The target was a bacterial polymerase nucleotidyl transferase domain-containing protein.

Target sequence: MAVKTLHTKDEILKLLEENREQIKEFGVSKLGLFGSYAKNEQTEESDMDFLVLFDEGQKNYDNLFHTAEYLESLFGCEVDVLTDKSISSWLKPYIDEHIVYVEFND

Starting nanobody, numbered sequentially: QVQLQESGGGLVQAGGSLRLSCAASGTDLTRYVVGWYRQAPGKERELVAGILTRTTTIYADSVKSRFTISRDNAKNTVYLQMNSLKPEDTAVYYCAAVSKGVIYGEYWGQGTQVTVSS

Predicted starting complex, target first:
């Protein structure tokens, strides 16, 4: 019997930590997992949603693009990325309810 | 230059339905976090619903299960389907878009009036 395995929240967080050095190469200081994967409601049709925060001076199109591309390769699924300025004060409480962060300290 | 145009508001009896449209020009809405907001007289503006990513939407608790936000990329338009309307849903409804990318941009429509009579 074949069982299709979607990444769980805990598995995603573990893989992010295990691959922290590559993620840091893009100038990423913190990733926040939100959406269906953070709520354990994901399906095969779900995108994996991340909020991306960058080190000072590292927020640019190339770094954002390469972060998304790397995460898609790492997890083998579609990834959507937002930056911190995409989240208005009206939206923040709804995201904060389930968002889980991984910090990439120096 | 990004412009948002709301339409679809009007007067409706309690229990009825309306569909609001937010048509965009000057940009592709998939590059934005798009939301519907409302403001009743004497009250602060509040979030109604948002499309944050392709597969992540959010809803205010007061409208959950009654309202549905959706997007038609070919028409560059975001919709708010409002069912089972109540008098407390009476407000001016605004569409807003905030850029997802590295350069900040925040745009609002002019608003459309929704009035729900008992």
């Amino acid at each position: 019997m074949a069982v299709k395995t979607l990444h769980t929240k805990d598995e995603i967080l573990k893989l992010l930590e295990e691959n922290r050095e590559q993620i840091k190469e893009f100038g990423v200081s913190k990733l926040g997992l939100f959406g269906s994967y953070a709520k354990n409601e994901q399906t095969e049709e779900s995108d994996m949603d991340f909020l991306v925060l960058f080190d000072e001076g590292q927020k640019n199109y190339d770094n954002l693009f390469h972060t998304a591309e790397y995460l898609e390769s790492l997890f083998g699924c579609e990834v959507d990325v937002l930056t911190d300025k995409s989240i208005s004060s009206w939206l923040k409480p709804y995201i904060d309810e389930h968002i889980v962060y991984v910090e990439f300290n120096d | 230059q990004v412009q948002l145009q709301e339409s679809g508001g009007g007067l409706v009896q309690a229990g009825g339905s309306l569909r609001l449209s937010c048509a965009a020009s000057g940009t592709d809405l998939t590059r934005y976090v798009v939301g519907w907001y409302r403001q009743a007289p004497g009250k602060e503006r509040e979030l109604v619903a948002g499309i944050l990513t392709r597969t992540t939407t959010i809803y205010a608790d007061s409208v959950k299960s009654r309202f549905t936000i959706s997007r038609d990329n070919a028409k560059n338009t975001v919709y708010l389907q409002m069912n089972s309307l109540k008098p407390e849903d009476t407000a001016v409804y605004y569409c807003a878009a905030v850029s997802k990318g590295v350069i900040y941009g925040e745009y609002w429509g002019q608003g459309t009036q929704v009035t729900v009579s008992s």

Every structure and binding outcome here was computed, not measured.

## Step 1: positions 54, 56 and 98

The binder's edits were arginine 54 to phenylalanine, threonine 56 to serine and valine 98 to leucine. On the target, Arg54 had salt-bridged Asp47, Thr56 had hydrogen-bonded Asp49 beside Phe34 and Gly35, and Val98 had touched Ser86. The result was a far poorer predicted binder, with no reliable placement. Losing charge complementarity may have contributed, but no edit was isolated.

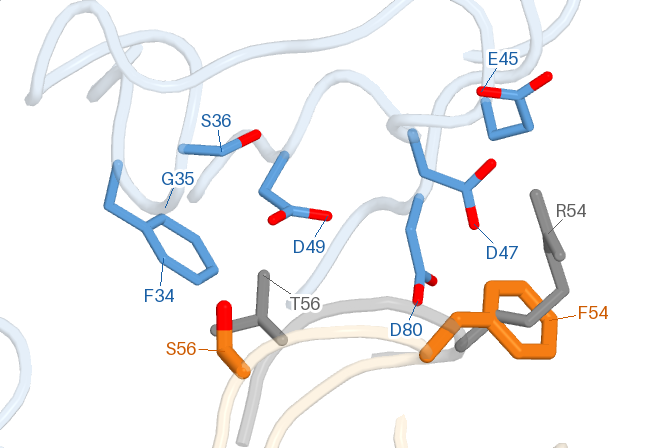
Arginine 54 to phenylalanine and threonine 56 to serine near target Asp47 and Asp49, with old side chains gray, new ones orange and target residues blue. The close-ups each come from a single predicted structure, whose polar contacts are dashed; only those that persist from model to model count as bonds in the text.

## Step 2: position 56

Threonine 56 to glycine removed the CDR2 side chain contacting target Phe34, Gly35 and Asp49. This alone gave a far poorer predicted binder. No dependable pose emerged, suggesting that threonine's hydroxyl and branched shape helped anchor the loop.

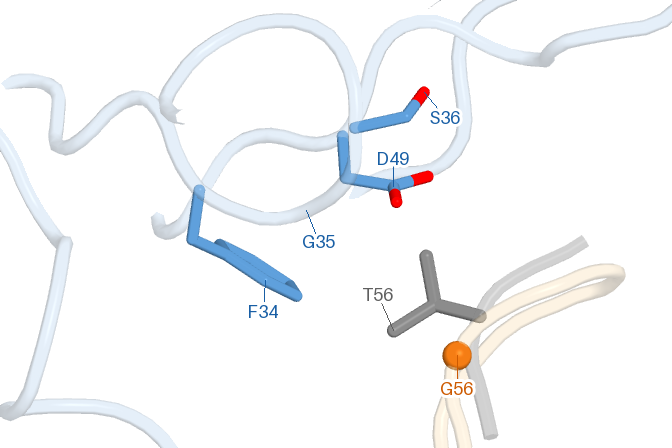
Threonine 56 to glycine near target Phe34 and Asp49.

## Step 3: position 102

In CDR3, valine 102 to tyrosine replaced a residue nestled against target Lys59, Asn60, Tyr61 and Leu64. The variant was a poorer predicted binder. Tyrosine reached only Asn60 and Tyr61, perhaps because its ring was too bulky to settle in.

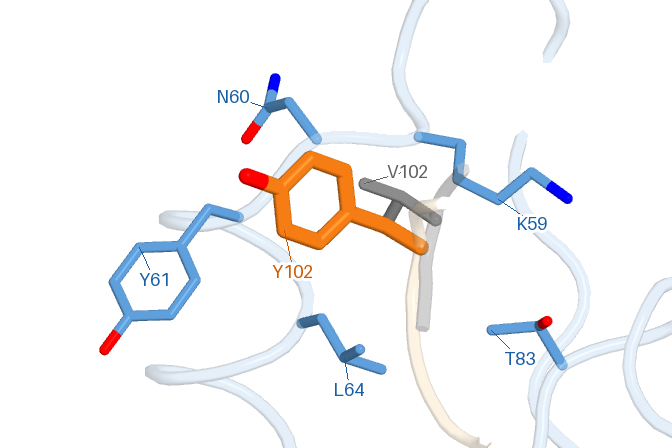
Valine 102 to tyrosine near target Asn60 and Tyr61.

## Step 4: position 102

Valine 102 to proline altered the same contact with the target's Lys59 to Leu64 stretch. It yielded a better predicted binder and became the parent sequence. Proline lost Leu64, but the binder's Lys100 gained backbone hydrogen bonding to target Thr83. The compact, rigid ring probably steadied CDR3.

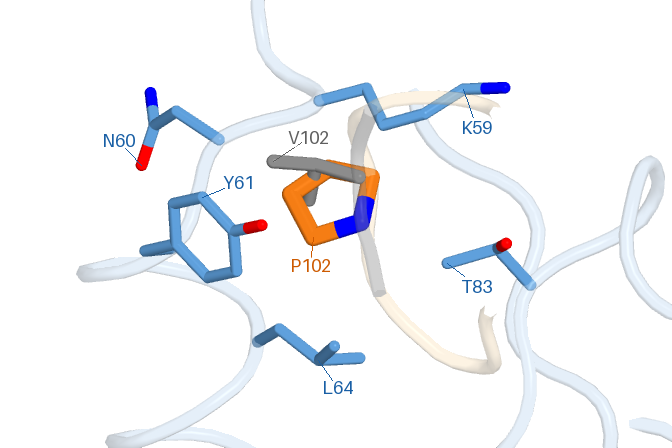
Valine 102 to proline near target Lys59, Asn60 and Tyr61.

## Step 5: position 103

Isoleucine 103 to tyrosine changed a CDR3 residue resting against target Tyr61. It was a comparable predicted binder, so the parent sequence stayed. Tyrosine kept that contact, apparently adding little, while the binder's Lys100 lost its bonds to Thr83 and Tyr104 left Lys85.

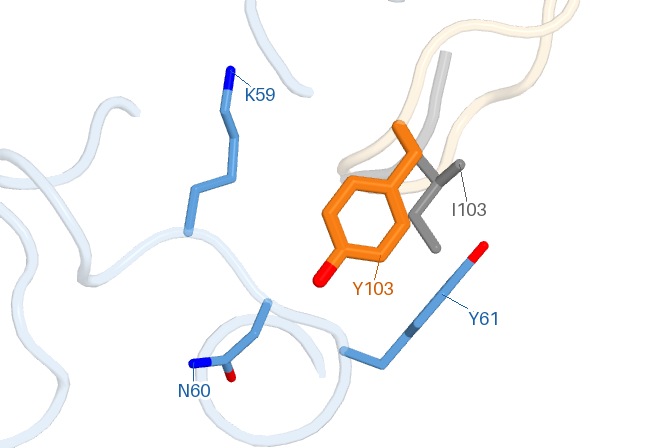
Isoleucine 103 to tyrosine near target Tyr61.

## Step 6: position 50

Glycine 50 to serine added a side chain at a CDR2 position without lasting target contact. A better predicted binder resulted, and the edit joined the parent sequence. Serine only grazed target Leu91, and the binder's Leu52 and Arg54 lost contacts with Phe34 and Asp80, respectively. The contacts did not explain the gain; reduced backbone flexibility might.

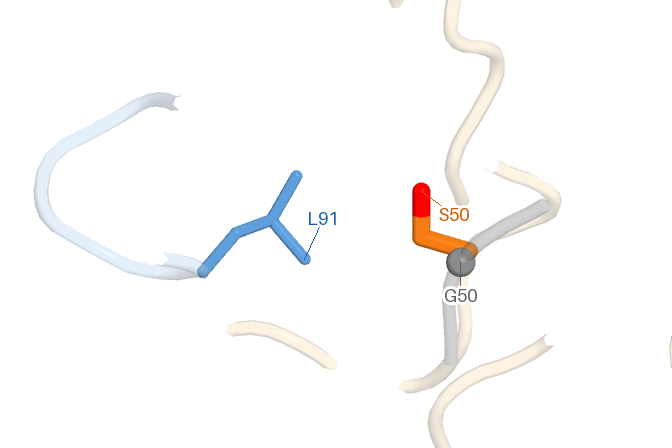
Glycine 50 to serine near target Leu91.

## Step 7: positions 56, 58 and 104

Threonine 56 to serine came with isoleucine 58 to serine and tyrosine 104 to aspartate. Thr56 had contacted target Phe34 and Asp49, Ile58 had covered Leu91, Tyr94 and Ile95, and Tyr104 had touched Lys85. Together they made a much poorer predicted binder. Ser56 kept the Asp49 hydrogen bond and Asp104 salt-bridged Lys85, but Ser56 left Phe34 and Ser58 retained only Tyr94. Lost hydrophobic contact plausibly outweighed the new charge pair.

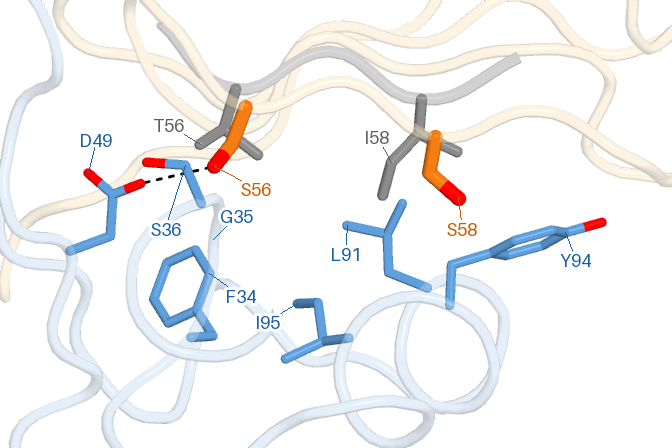
Threonine 56 and isoleucine 58 to serine near target Asp49, Leu91 and Tyr94.

## Step 8: position 53

Threonine 53 to serine trimmed a CDR2 residue that hydrogen-bonded target Asp49 and touched Phe34 and Asp80. The variant was an equivalent predicted binder and was not kept. Serine left Phe34 but bonded both Asp47 and Asp49, seemingly an even trade of nonpolar for polar contact.

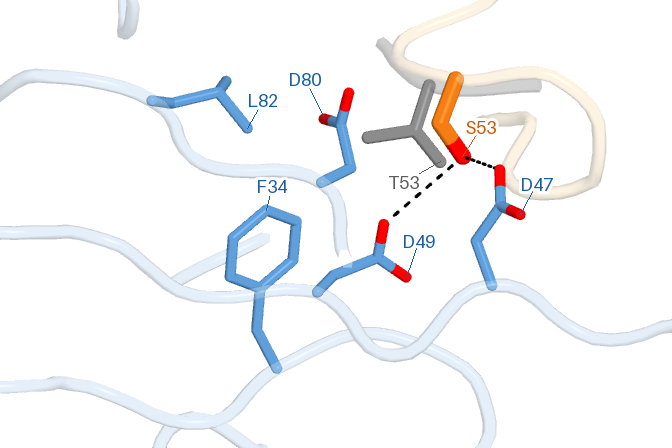
Threonine 53 to serine near target Asp47, Asp49 and Asp80.

## Step 9: position 104

Tyrosine 104 to lysine replaced the CDR3 ring lying against target Lys85. Compared with the parent sequence, this was a poorer predicted binder. Lys104 made no persistent contact, possibly because the like charges repelled, and the binder's Ile58 lost Leu91.

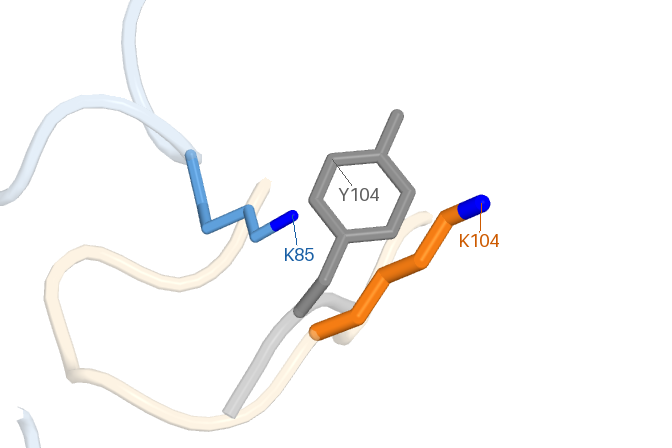
Tyrosine 104 to lysine near target Lys85.

## Step 10: position 102

Proline 102 to methionine exchanged the residue facing target Lys59, Asn60 and Tyr61. The design became a far poorer predicted binder. Methionine additionally reached Leu64, but the binder's Leu47 lost Trp90, and Ile58 lost Leu91 and Ile95. Like tyrosine, it may have been too large, here shifting the nanobody off distant contacts.

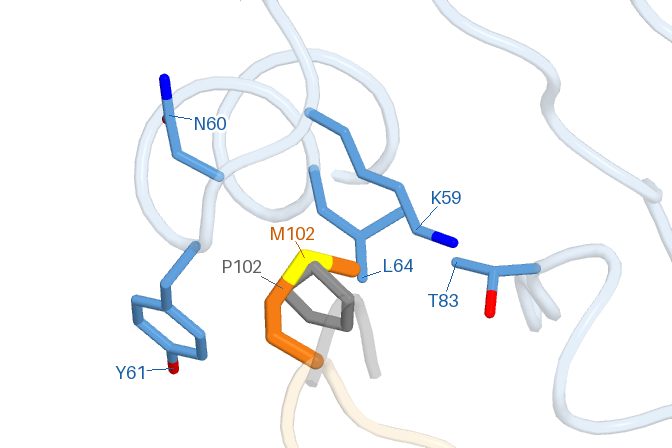
Proline 102 to methionine near target Tyr61 and Leu64.

## Step 11: position 59

Tyrosine 59 to alanine removed a binder ring at a position that only brushed target Tyr94. This left a similar predicted binder, and the parent sequence stood. Alanine brushed Tyr94 too, suggesting the ring contributed little.

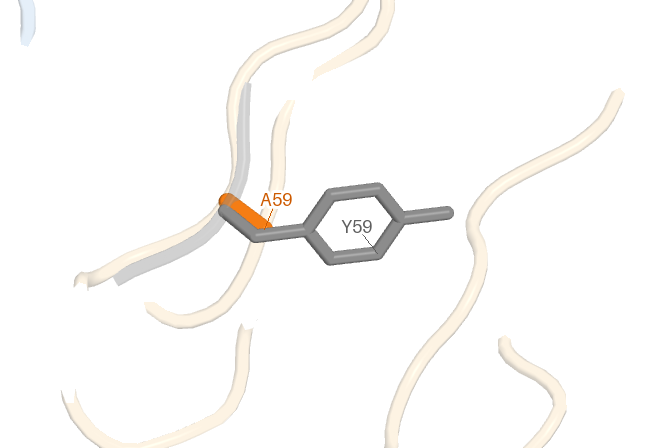
Tyrosine 59 to alanine, with no target residue close enough to draw.

## Step 12: positions 53, 98 and 99

Threonine 53 to serine returned alongside valine 98 to tyrosine and serine 99 to alanine. Thr53 had contacted target Phe34, Asp49 and Asp80; in CDR3, Val98 had touched Ser86 and Ser99 had bonded it through the backbone. The combination was a better predicted binder and became the parent sequence.

Ser53 again bonded Asp47 and Asp49, and Ala99 preserved the backbone bond. Tyr98 extended to target Ser88, which also gained a hydrogen bond from the binder's Tyr37, although Lys100 lost its bonds to Thr83. Since Ser53 alone had been neutral, the gain probably involved one or both CDR3 edits.

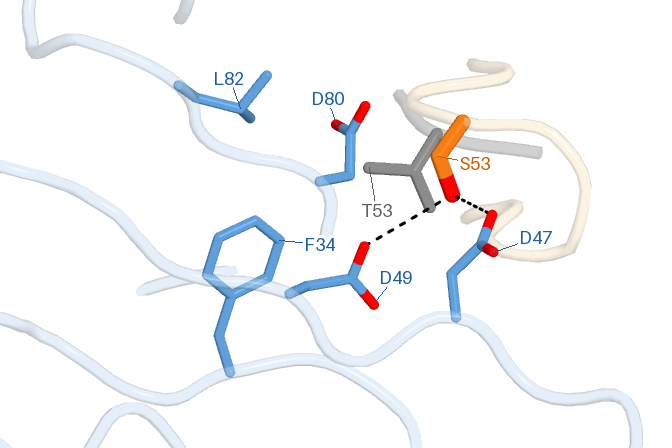
Threonine 53 to serine near target Phe34, Asp47 and Asp49.

## Step 13: positions 33, 56 and 59

The edits were valine 33 to serine, threonine 56 to histidine and tyrosine 59 to tryptophan. Val33, in CDR1, had touched target Leu82 and Ser86, Thr56 had bonded Asp49, and Tyr59 had skimmed Tyr94. They produced a much poorer predicted binder. Ser33 hardly reached its partners, His56 met Phe34 and Gly35 without bonding Asp49, and Trp59 remained marginal. Either of the first two edits could have been responsible.

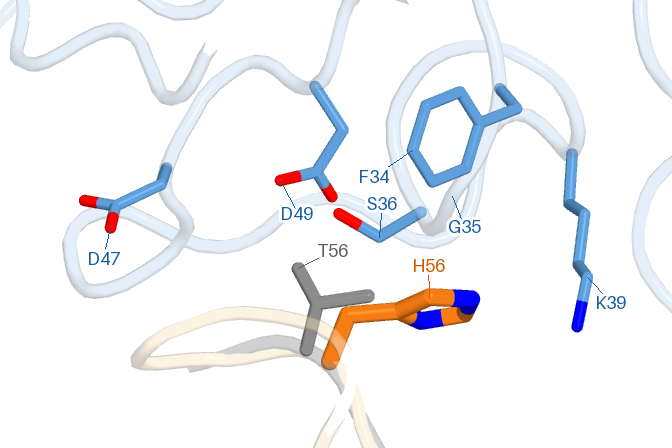
Threonine 56 to histidine near target Phe34, Gly35 and Asp49.

## Step 14: positions 53, 54 and 100

Serine 53 to threonine accompanied arginine 54 to tyrosine and lysine 100 to serine. Ser53 had bonded target Asp47 and Asp49, Arg54 had salt-bridged Asp47 and Glu78, and Lys100 had paired with Asp80. The outcome was a poorer predicted binder. Thr53 switched to bonding Asp80, Tyr54 lay along Asp47 and Glu78 to Asp80, and Ser100 kept only a backbone bond to Ser86. Removing positive charges from this acidic surface was the likely cost.

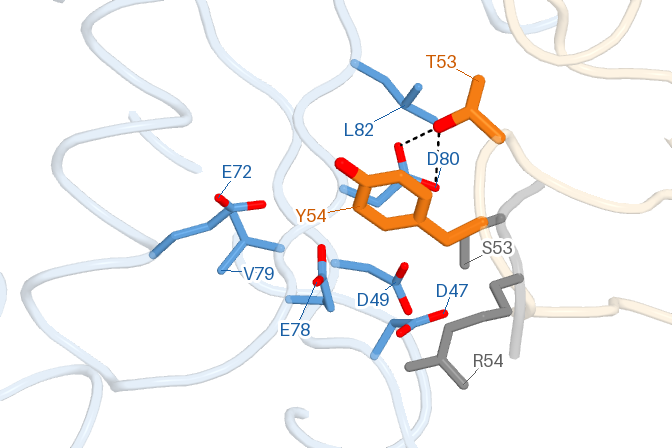
Serine 53 to threonine and arginine 54 to tyrosine near target Asp47, Glu78 and Asp80.

## Step 15: positions 52, 102 and 103

This step combined leucine 52 to lysine, proline 102 to leucine and isoleucine 103 to leucine. Leu52 had sat against target Phe34, Leu91 and Ile95, Pro102 against Lys59 to Tyr61, and Ile103 against Tyr61. The variant was a far poorer predicted binder and could not be placed with confidence. Putting charge among hydrophobic residues and enlarging position 102 were both plausible causes.

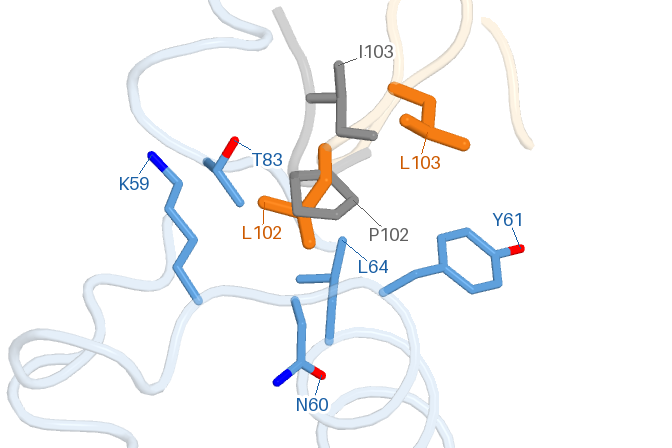
Proline 102 and isoleucine 103 to leucine near target Asn60 and Tyr61.

## Step 16: positions 50, 56 and 104

Serine 50 to glutamate joined threonine 56 to serine and tyrosine 104 to phenylalanine. The old residues had contacted target Leu91, Asp49 and Lys85, respectively. A much poorer predicted binder emerged. Each replacement kept its partner, but the binder's Leu52 lost Leu91, Val33 lost Ser86 and Thr55 lost some contact with Asp47. Glutamate's charge beside Leu91 may have hurt, as may Ser56, which was never tried alone.

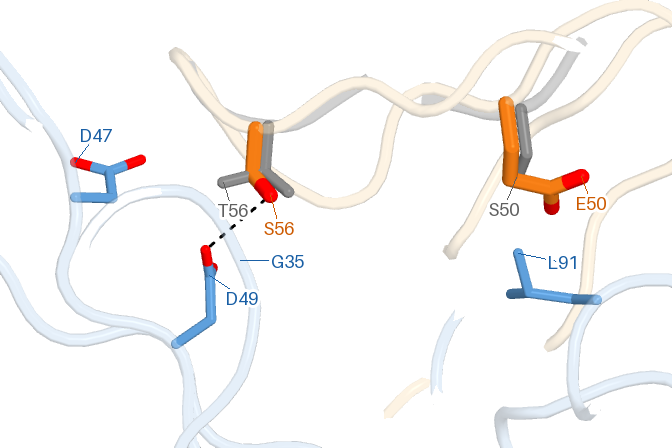
Serine 50 to glutamate and threonine 56 to serine near target Leu91 and Asp49.

## What the predictions favored

The best design came from step 12 and carried Ser50, Ser53, Tyr98, Ala99 and Pro102. It was a far better predicted binder than the start, with a confidently modelled interface.

Final sequence: QVQLQESGGGLVQAGGSLRLSCAASGTDLTRYVVGWYRQAPGKERELVASILSRTTTIYADSVKSRFTISRDNAKNTVYLQMNSLKPEDTAVYYCAAYAKGPIYGEYWGQGTQVTVSS

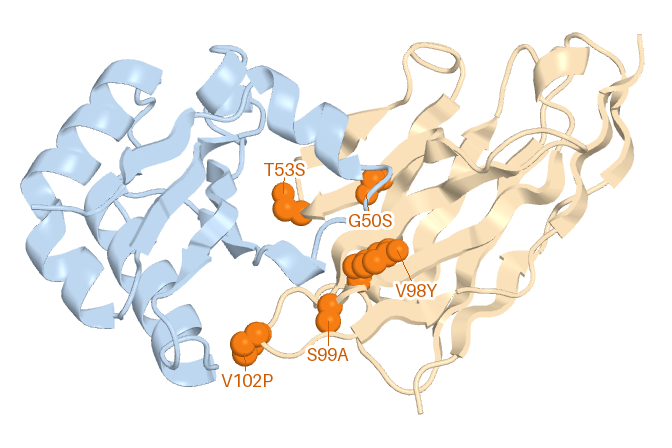
The final complex, with the target pale blue, the binder pale orange and side chains differing from the start as orange spheres.

Against the target's acidic Asp47, Asp49, Glu78 and Asp80, the predictions favored small hydroxyl side chains at binder positions 53 and 56 and positive charges at 54 and 100. Every design lacking Thr56 was a far poorer predicted binder, although only glycine was tested alone.

The target's hydrophobic Phe34, Trp90, Leu91, Tyr94 and Ile95 appeared to want nonpolar partners: Leu47, Leu52 and Ile58, with the untested framework residues Tyr37, Arg45 and Trp108 around Trp90. Nearby, serine suited position 50, and Val33 covered target Leu82.

In CDR3, the predictions favored compact proline at 102, the Tyr98 and Ala99 pairing along target Ser86 and Ser88, and tyrosine over lysine at 104. They argued against large residues at 102 and, less directly because those edits came in groups, against charge at 50 or 52, serine at 33 or 58, and removing the charges at 54 and 100.